Researcher: The target is a helix-turn-helix domain-containing protein from Neisseriaceae.

Target sequence: MQLNDKVRALRKFHDFSQEEMAAKLGMSTYGYAKIERGIRRLDIPKLNEIAAIFEMDLVELLNFDVEKTMNLIHENKQSIIYHYQINKDSSQNTYIGASELEHEIEKLQLTIAHLNEKLTEKEQQIQQITAQKDREIALLQDLVHTLKQR

Starting binder: SKELEEKLKRQLRMLVPMARYSLKQALEKGEDLEETAQVFLGLGQIVMQFAPPGSEDLKKEYKEQMQKIKDLLKEFKAMEDNN

Modelled complex:
């Protein structure tokens, strides 16, 4: 999913209008619409502002997949509801009786652990790429300085 | 770890917009609103199973976000009754 499509999807997910997003970002509605169409480039400061509006950091914004997440929730809906019902009024409820549902809950716990591990891996990858790009920018800045002395 | 606690807080905060989106879909399709909200309340409980011991700030976050989902359910039930 392209970044502009992801920003549009998250805006709709939070039930924000383009006008509301533009106001939160201190820009015109027309200027914001260009971001969602992929016409306007986003710098890191603007991306961080957008991520903060969606209550994310930059890594989470880049890695979030709304459709994939909602499909996973839908596939496990009944096991999630069952887990809630047996635990809603107690911190120490011992569950007895539904071994099939116990297996489904265990699968969900493993799935969440796997997703958290994947998010951590992607976060580390982005940090490595960002550090590499920062070093490249510093080198180019030194080159520009050298060329200006001609 | 502190990095894990912050990640879990952000996951809890994301449950509210996810619940709002799902409740909106359920209202349009005539699906059970109570069941829909329970999915996200259950996900909140599942997230808390990964909490490090003594995570009082995370427990506070959990309670706040779960209350927001319960409040959303009340809002959508009121909309359903007016239709």
């Amino acid at each position: 999913m392209q970044l502009n499509d992801k920003v549009r999807a998250l805006r709709k997910f939070h039930d924000f209008s383009q006008e509301e997003m533009a106001a939160k970002l201190g820009m015109s509605t027309y200027g914001y619409a260009k971001i969602e169409r992929g016409i306007r480039r986003l710098d890191i400061p603007k991306l961080n502002e957008i991520a903060a509006i969606f209550e994310m950091d930059l890594v989470e914004l880049l890695n979030f997949d709304v459709e994939k997440t909602m499909n996973l929730i839908h596939e496990n809906k009944q096991s999630i509801i069952y887990h809630y019902q047996i635990n809603k009024d107690s911190s120490q409820n011992t569950y007895i009786g539904a071994s099939e549902l116990e297996h489904e809950i265990e699968k969900l716990q493993l799935t969440i652990a796997h997703l958290n591990e994947k998010l951590t891996e992607k976060e580390q990858q982005i940090q490595q790429i960002t550090a590499q790009k920062d070093r490249e920018i510093a080198l180019l800045q030194d080159l520009v300085h050298t060329l200006k002395q001609r | 770890s502190k990095e894990l606690e912050e990640k879990l807080k952000r996951q809890l905060r994301m449950l509210v917009p996810m619940a709002r989106y799902s409740l909106k879909q359920a209202l349009e399709k005539g699906e059970d609103l109570e069941e829909t909200a329970q999915v996200f309340l259950g996900l909140g409980q599942i997230v808390m199973q990964f909490a490090p011991p003594g995570s009082e700030d995370l427990k506070k976050e959990y309670k706040e976000q779960m209350q927001k989902i319960k409040d959303l359910l009340k809002e959508f039930k009121a909309m359903e009754d007016n239709n």

Modeller: Every structure and binding effect here is computed, not measured.

Researcher: The first substitution is P17->A in the binder's first helix, where proline rests against target F13 and H14. Would predicted binding be unaffected?

Modeller: No, it would rise, making this the working design. Alanine keeps both contacts and probably suits the helix better, though the binder's K24 loses its salt bridge to target D15.

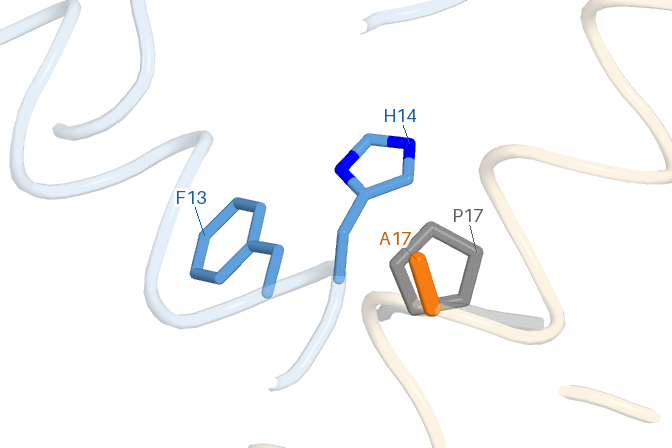
P17->A beside target F13 and H14, with the old side chain gray, the new one orange and target residues blue. These views use one predicted model apiece and draw its polar contacts as dashes; the text counts only contacts that most of the models share.

Researcher: Next come M14->L and, in helix 2, Q38->M and G42->E. M14 touches target L10 and M56, Q38 meets target I81, Y84 and Q85, and G42 grazes target I80, H83 and Y84. Does predicted binding match, exceed or fall short of the working design's?

Modeller: It falls far short. E42 gains a hydrogen bond to target N87, but M38 loses glutamine's bond to Q85, and binder E35 loses its salt bridge to target K77. Glutamate may crowd the helix, though no substitution is isolated.

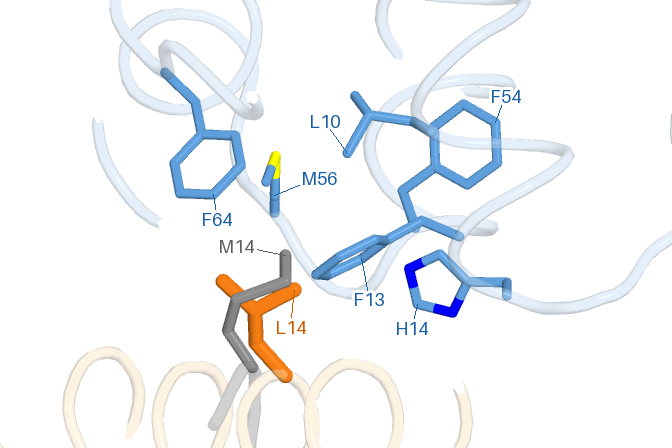
M14->L among target L10, F13, M56 and F64.

Researcher: Predict complex formation with Q38->M, G42->W and Q49->F. Loop residue Q49 only brushes target H83 and E104.

Modeller: It is predicted to be strongly disfavoured, with no reliable bound arrangement. Tryptophan may be too bulky for glycine's place.

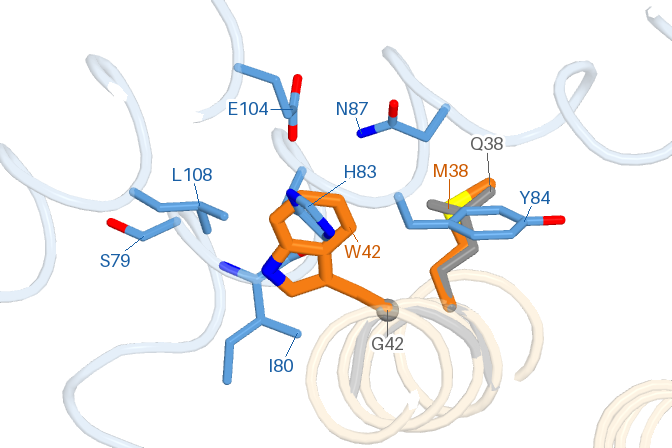
G42->W and Q38->M laid onto the earlier pose, near target I80, H83 and Y84.

Researcher: Are D32->S, V39->T and F50->P expected to enhance or reduce affinity? V39 lies against target K77, I80 and I81; the others sit in loops without lasting target contact.

Modeller: They are expected to enhance it, and all carry forward. T39 keeps K77 and I80 but leaves I81. The contacts don't explain the gain.

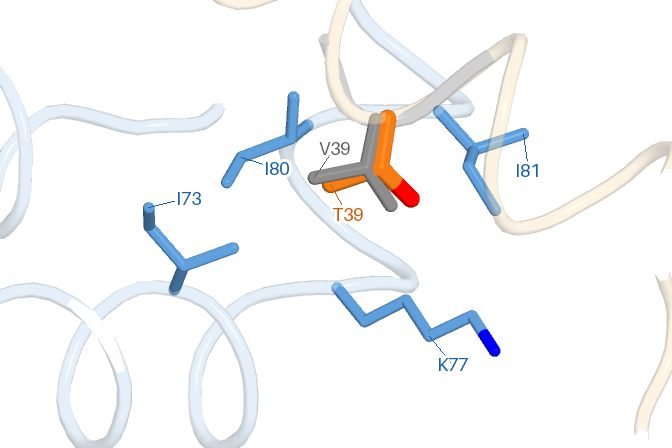
V39->T near target K77, I80 and I81, with the old binder laid onto the new pose.

Researcher: Are K7->A, M14->L and Y21->W, all in helix 1, likely to strengthen binding? K7 skims target E60, M14 touches target L10 and M56, and Y21 touches target K12 and F13.

Modeller: Yes, likely, and this becomes the working design. L14 now meets target F64, while W21 keeps tyrosine's partners and adds target M70. The larger ring may cover more nonpolar surface, but the credit is shared.

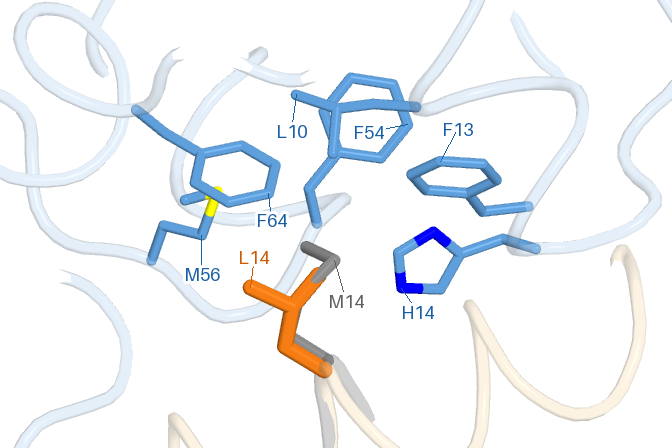
M14->L near target L10, M56 and F64.

Researcher: Would R10->Y, Q45->E and Y62->R leave predicted binding unchanged? R10 forms salt bridges with target D57 and E60. Q45 hydrogen-bonds to target H83 and touches Y84, while Y62, in helix 3, has no regular partner on the target.

Modeller: No, it would drop sharply, with no dependable complex emerging. Tyrosine cannot replace arginine's charge beside those acids, which is one plausible cause.

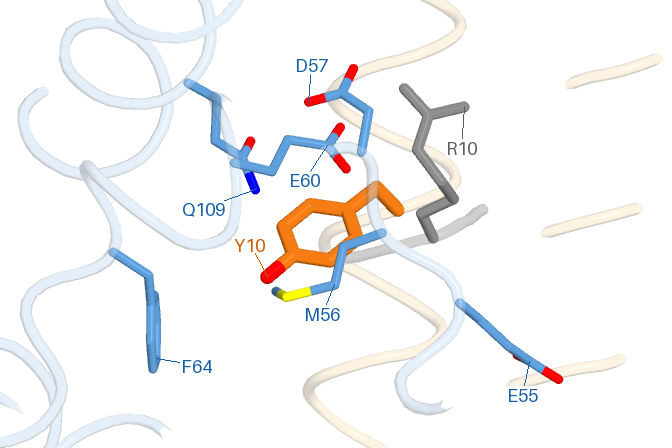
R10->Y near target E55, D57 and E60.

Researcher: How does G42->S alone, beside target I80, H83 and Y84, compare with the working design?

Modeller: Predicted binding falls far short, and the binder finds no convincing placement. Even serine seems too large for this close approach, which fits the glutamate and tryptophan variants too.

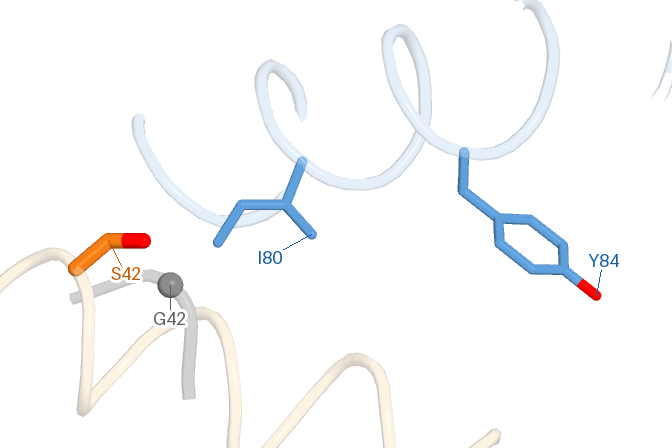
G42->S beside target I80 and Y84.

Researcher: What does E35->R do to complex formation? This helix 2 glutamate pairs with target K77 and leans on I81.

Modeller: The complex is predicted to be strongly disfavoured. Arginine keeps I81 but loses the salt bridge, and its positive charge probably repels K77.

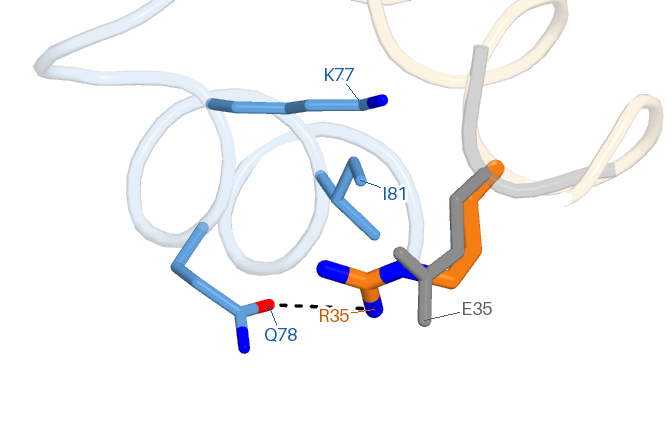
E35->R near target K77, Q78 and I81.

Researcher: Should we expect higher or lower affinity from R10->I, M48->W and L58->I? Besides its salt bridges, R10 touches target E55 and M56. The other two make no sustained target contact.

Modeller: Much lower is expected. I10 touches M56 and E60 but forms no salt bridges. That again suggests the charge matters, although the other substitutions could disturb the binder's fold.

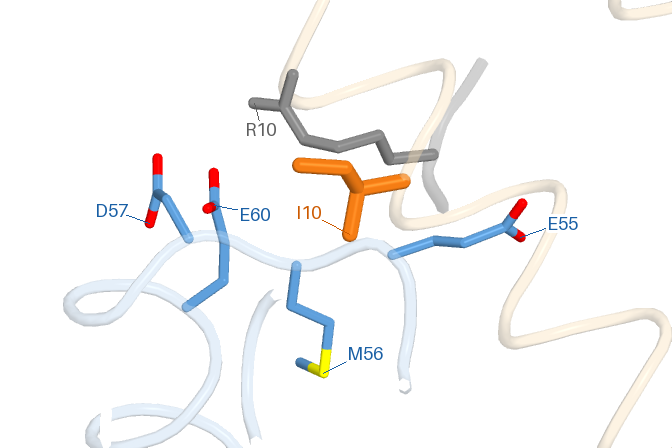
R10->I near target M56, D57 and E60.

Researcher: Are A17->L, W21->Y and K24->E likely to tighten binding? A17 sits against target F13 and H14, W21 against target K12, F13 and M70, and K24 just reaches target D15.

Modeller: No, they probably weaken it greatly, and no trustworthy pose results. Leucine may overfill alanine's space, and glutamate may repel D15.

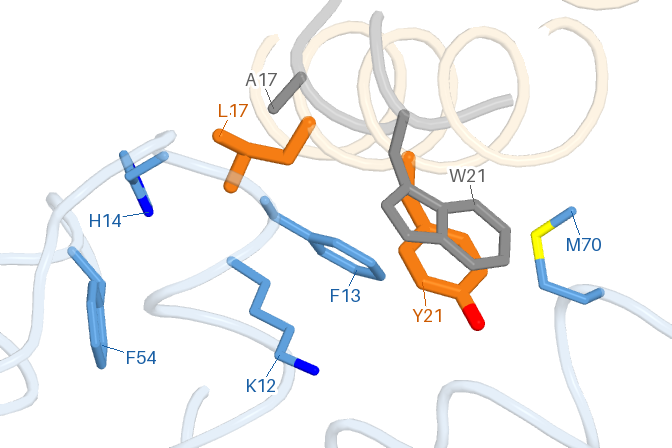
W21->Y and A17->L near target K12, F13, H14 and M70.

Researcher: Is predicted binding indifferent to Q11->K, T39->V and P50->Y? Only T39 has steady target partners, K77 and I80.

Modeller: No, it would drop. V39 regains target I81, but the binder shifts and its R10 leaves target M56. The extra nonpolar contact apparently doesn't compensate.

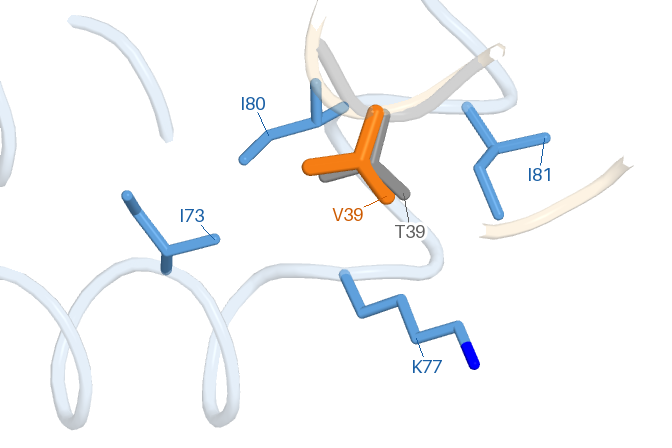
T39->V near target K77, I80 and I81, with the old binder laid onto the new pose.

Researcher: How do A7->T, E35->D and F40->V measure up to the working design? A7 grazes target E60, E35 pairs with target K77, and F40 contacts target I73.

Modeller: They fall well short in predicted binding. D35 keeps the charge but loses the salt bridge, and V40 loses I73. Both side chains may simply be too short.

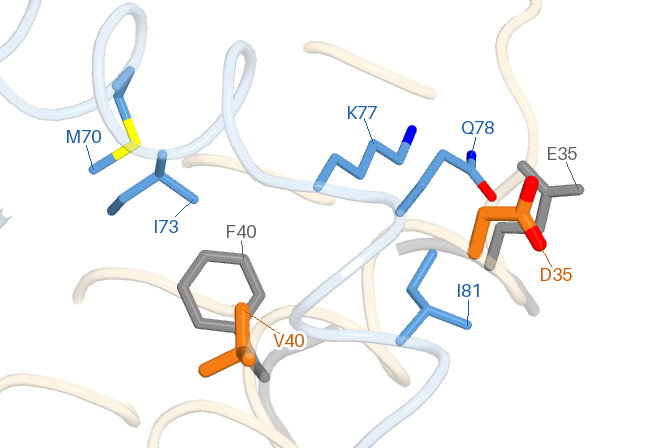
E35->D and F40->V near target I73, K77 and I81.

Researcher: Predict the effect of T39->M, Q49->M and P50->F on the complex. T39 meets target K77 and I80, Q49 brushes target H83, and P50 has no lasting partner.

Modeller: Its formation is predicted to be heavily disfavoured. M39 trades I80 for target I73, M49 settles against H83, and F50 finds no partner. Methionine may fit poorly at 39, but the cause is uncertain.

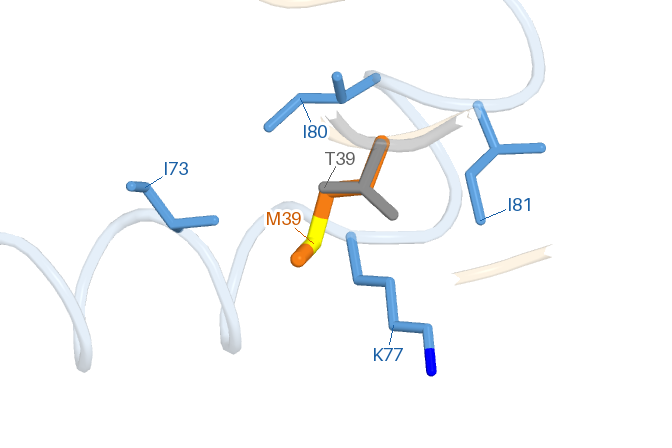
T39->M among target I73, K77, I80 and I81.

Researcher: Are A17->P, W21->Y and P50->Y expected to raise or lower affinity? A17 and W21 share target F13, and P50 stays clear of the target.

Modeller: They are expected to lower it greatly. The pose shifts, and Y50 meets target Q109, I112 and A113, hydrogen-bonding to Q109's backbone. However, P17 loses F13, and Y21 loses target K12 and M70. The loop's gains seem not to offset helix 1's losses.

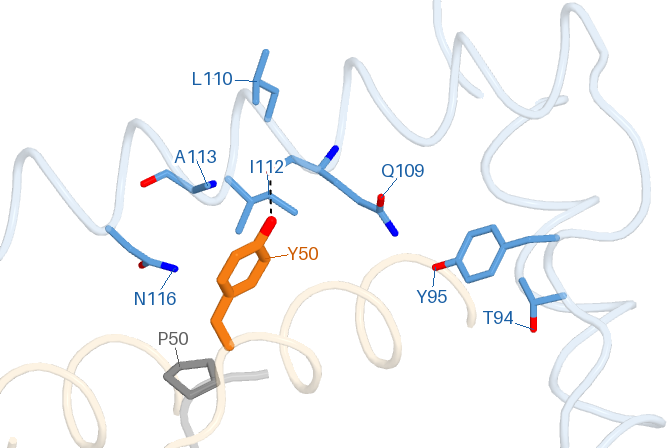
P50->Y near target Q109, I112 and A113.

Researcher: Is Q11->K alone likely to strengthen binding? This helix 1 glutamine has no consistent target contact.

Modeller: No, it is probably neutral, so Q11 stays. Lysine only skims target N116. This points to T39->V or P50->Y for the earlier drop.

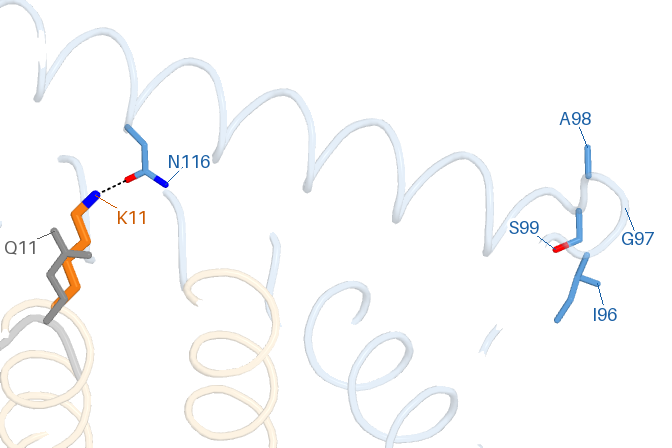
Q11->K near target N116.

Researcher: Would W21->Y, P50->Y and K70->E leave predicted binding as it is? W21 covers target K12, F13 and M70, P50 has no steady partner, and K70, in helix 3, grazes target Y84.

Modeller: No, it would drop. Y21 loses M70, Y50 touches target Q109, and E70 lacks steady contact. The drop is smaller than when A17->P accompanied both tyrosines, consistent with proline being costly there.

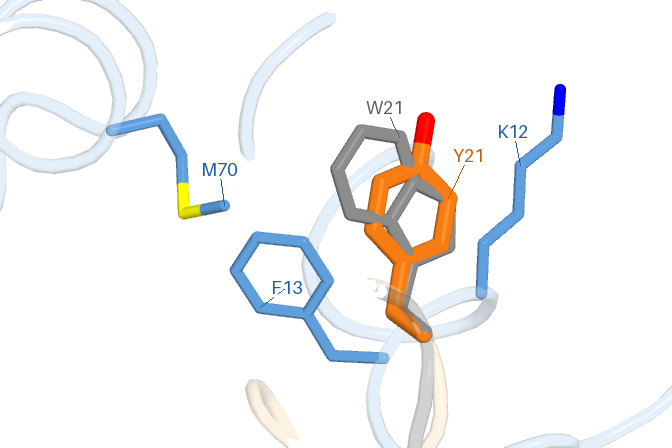
W21->Y beside target K12, F13 and M70.

Researcher: Which design is best overall?

Modeller: The one carrying K7->A, M14->L, P17->A, Y21->W, D32->S, V39->T and F50->P. It has a confidently modelled interface and far better predicted binding than the start.

Final sequence: SKELEEALKRQLRLLVAMARWSLKQALEKGESLEETAQTFLGLGQIVMQPAPPGSEDLKKEYKEQMQKIKDLLKEFKAMEDNN

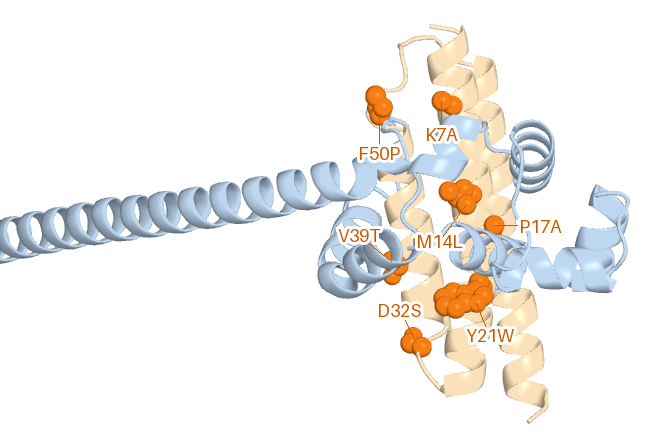
The final complex, with the target pale blue, the binder pale orange and side chains that differ from the start as orange spheres.

Researcher: What does this target want from a binder?

Modeller: On helix 1, the predictions favour arginine at 10 against target D57 and E60, small alanine at 17 against target F13 and H14, and tryptophan at 21 reaching target M70. Leucine at 14 accompanies them, touching target F64.

On helix 2, they favour glutamate at 35 for target K77, threonine at 39 and glycine at 42. F40, L41, L43 and I46 supply nonpolar contact along target I73, I80, H83 and Y84, while Q38 and Q45 hydrogen-bond to target Q85 and H83.

The clearest things to avoid are a side chain at 42, positive charge at 35 and proline at 17. Variants lacking the charge at 10 or carrying an aromatic ring at 50 also fare worse than the working design, though those substitutions never come alone.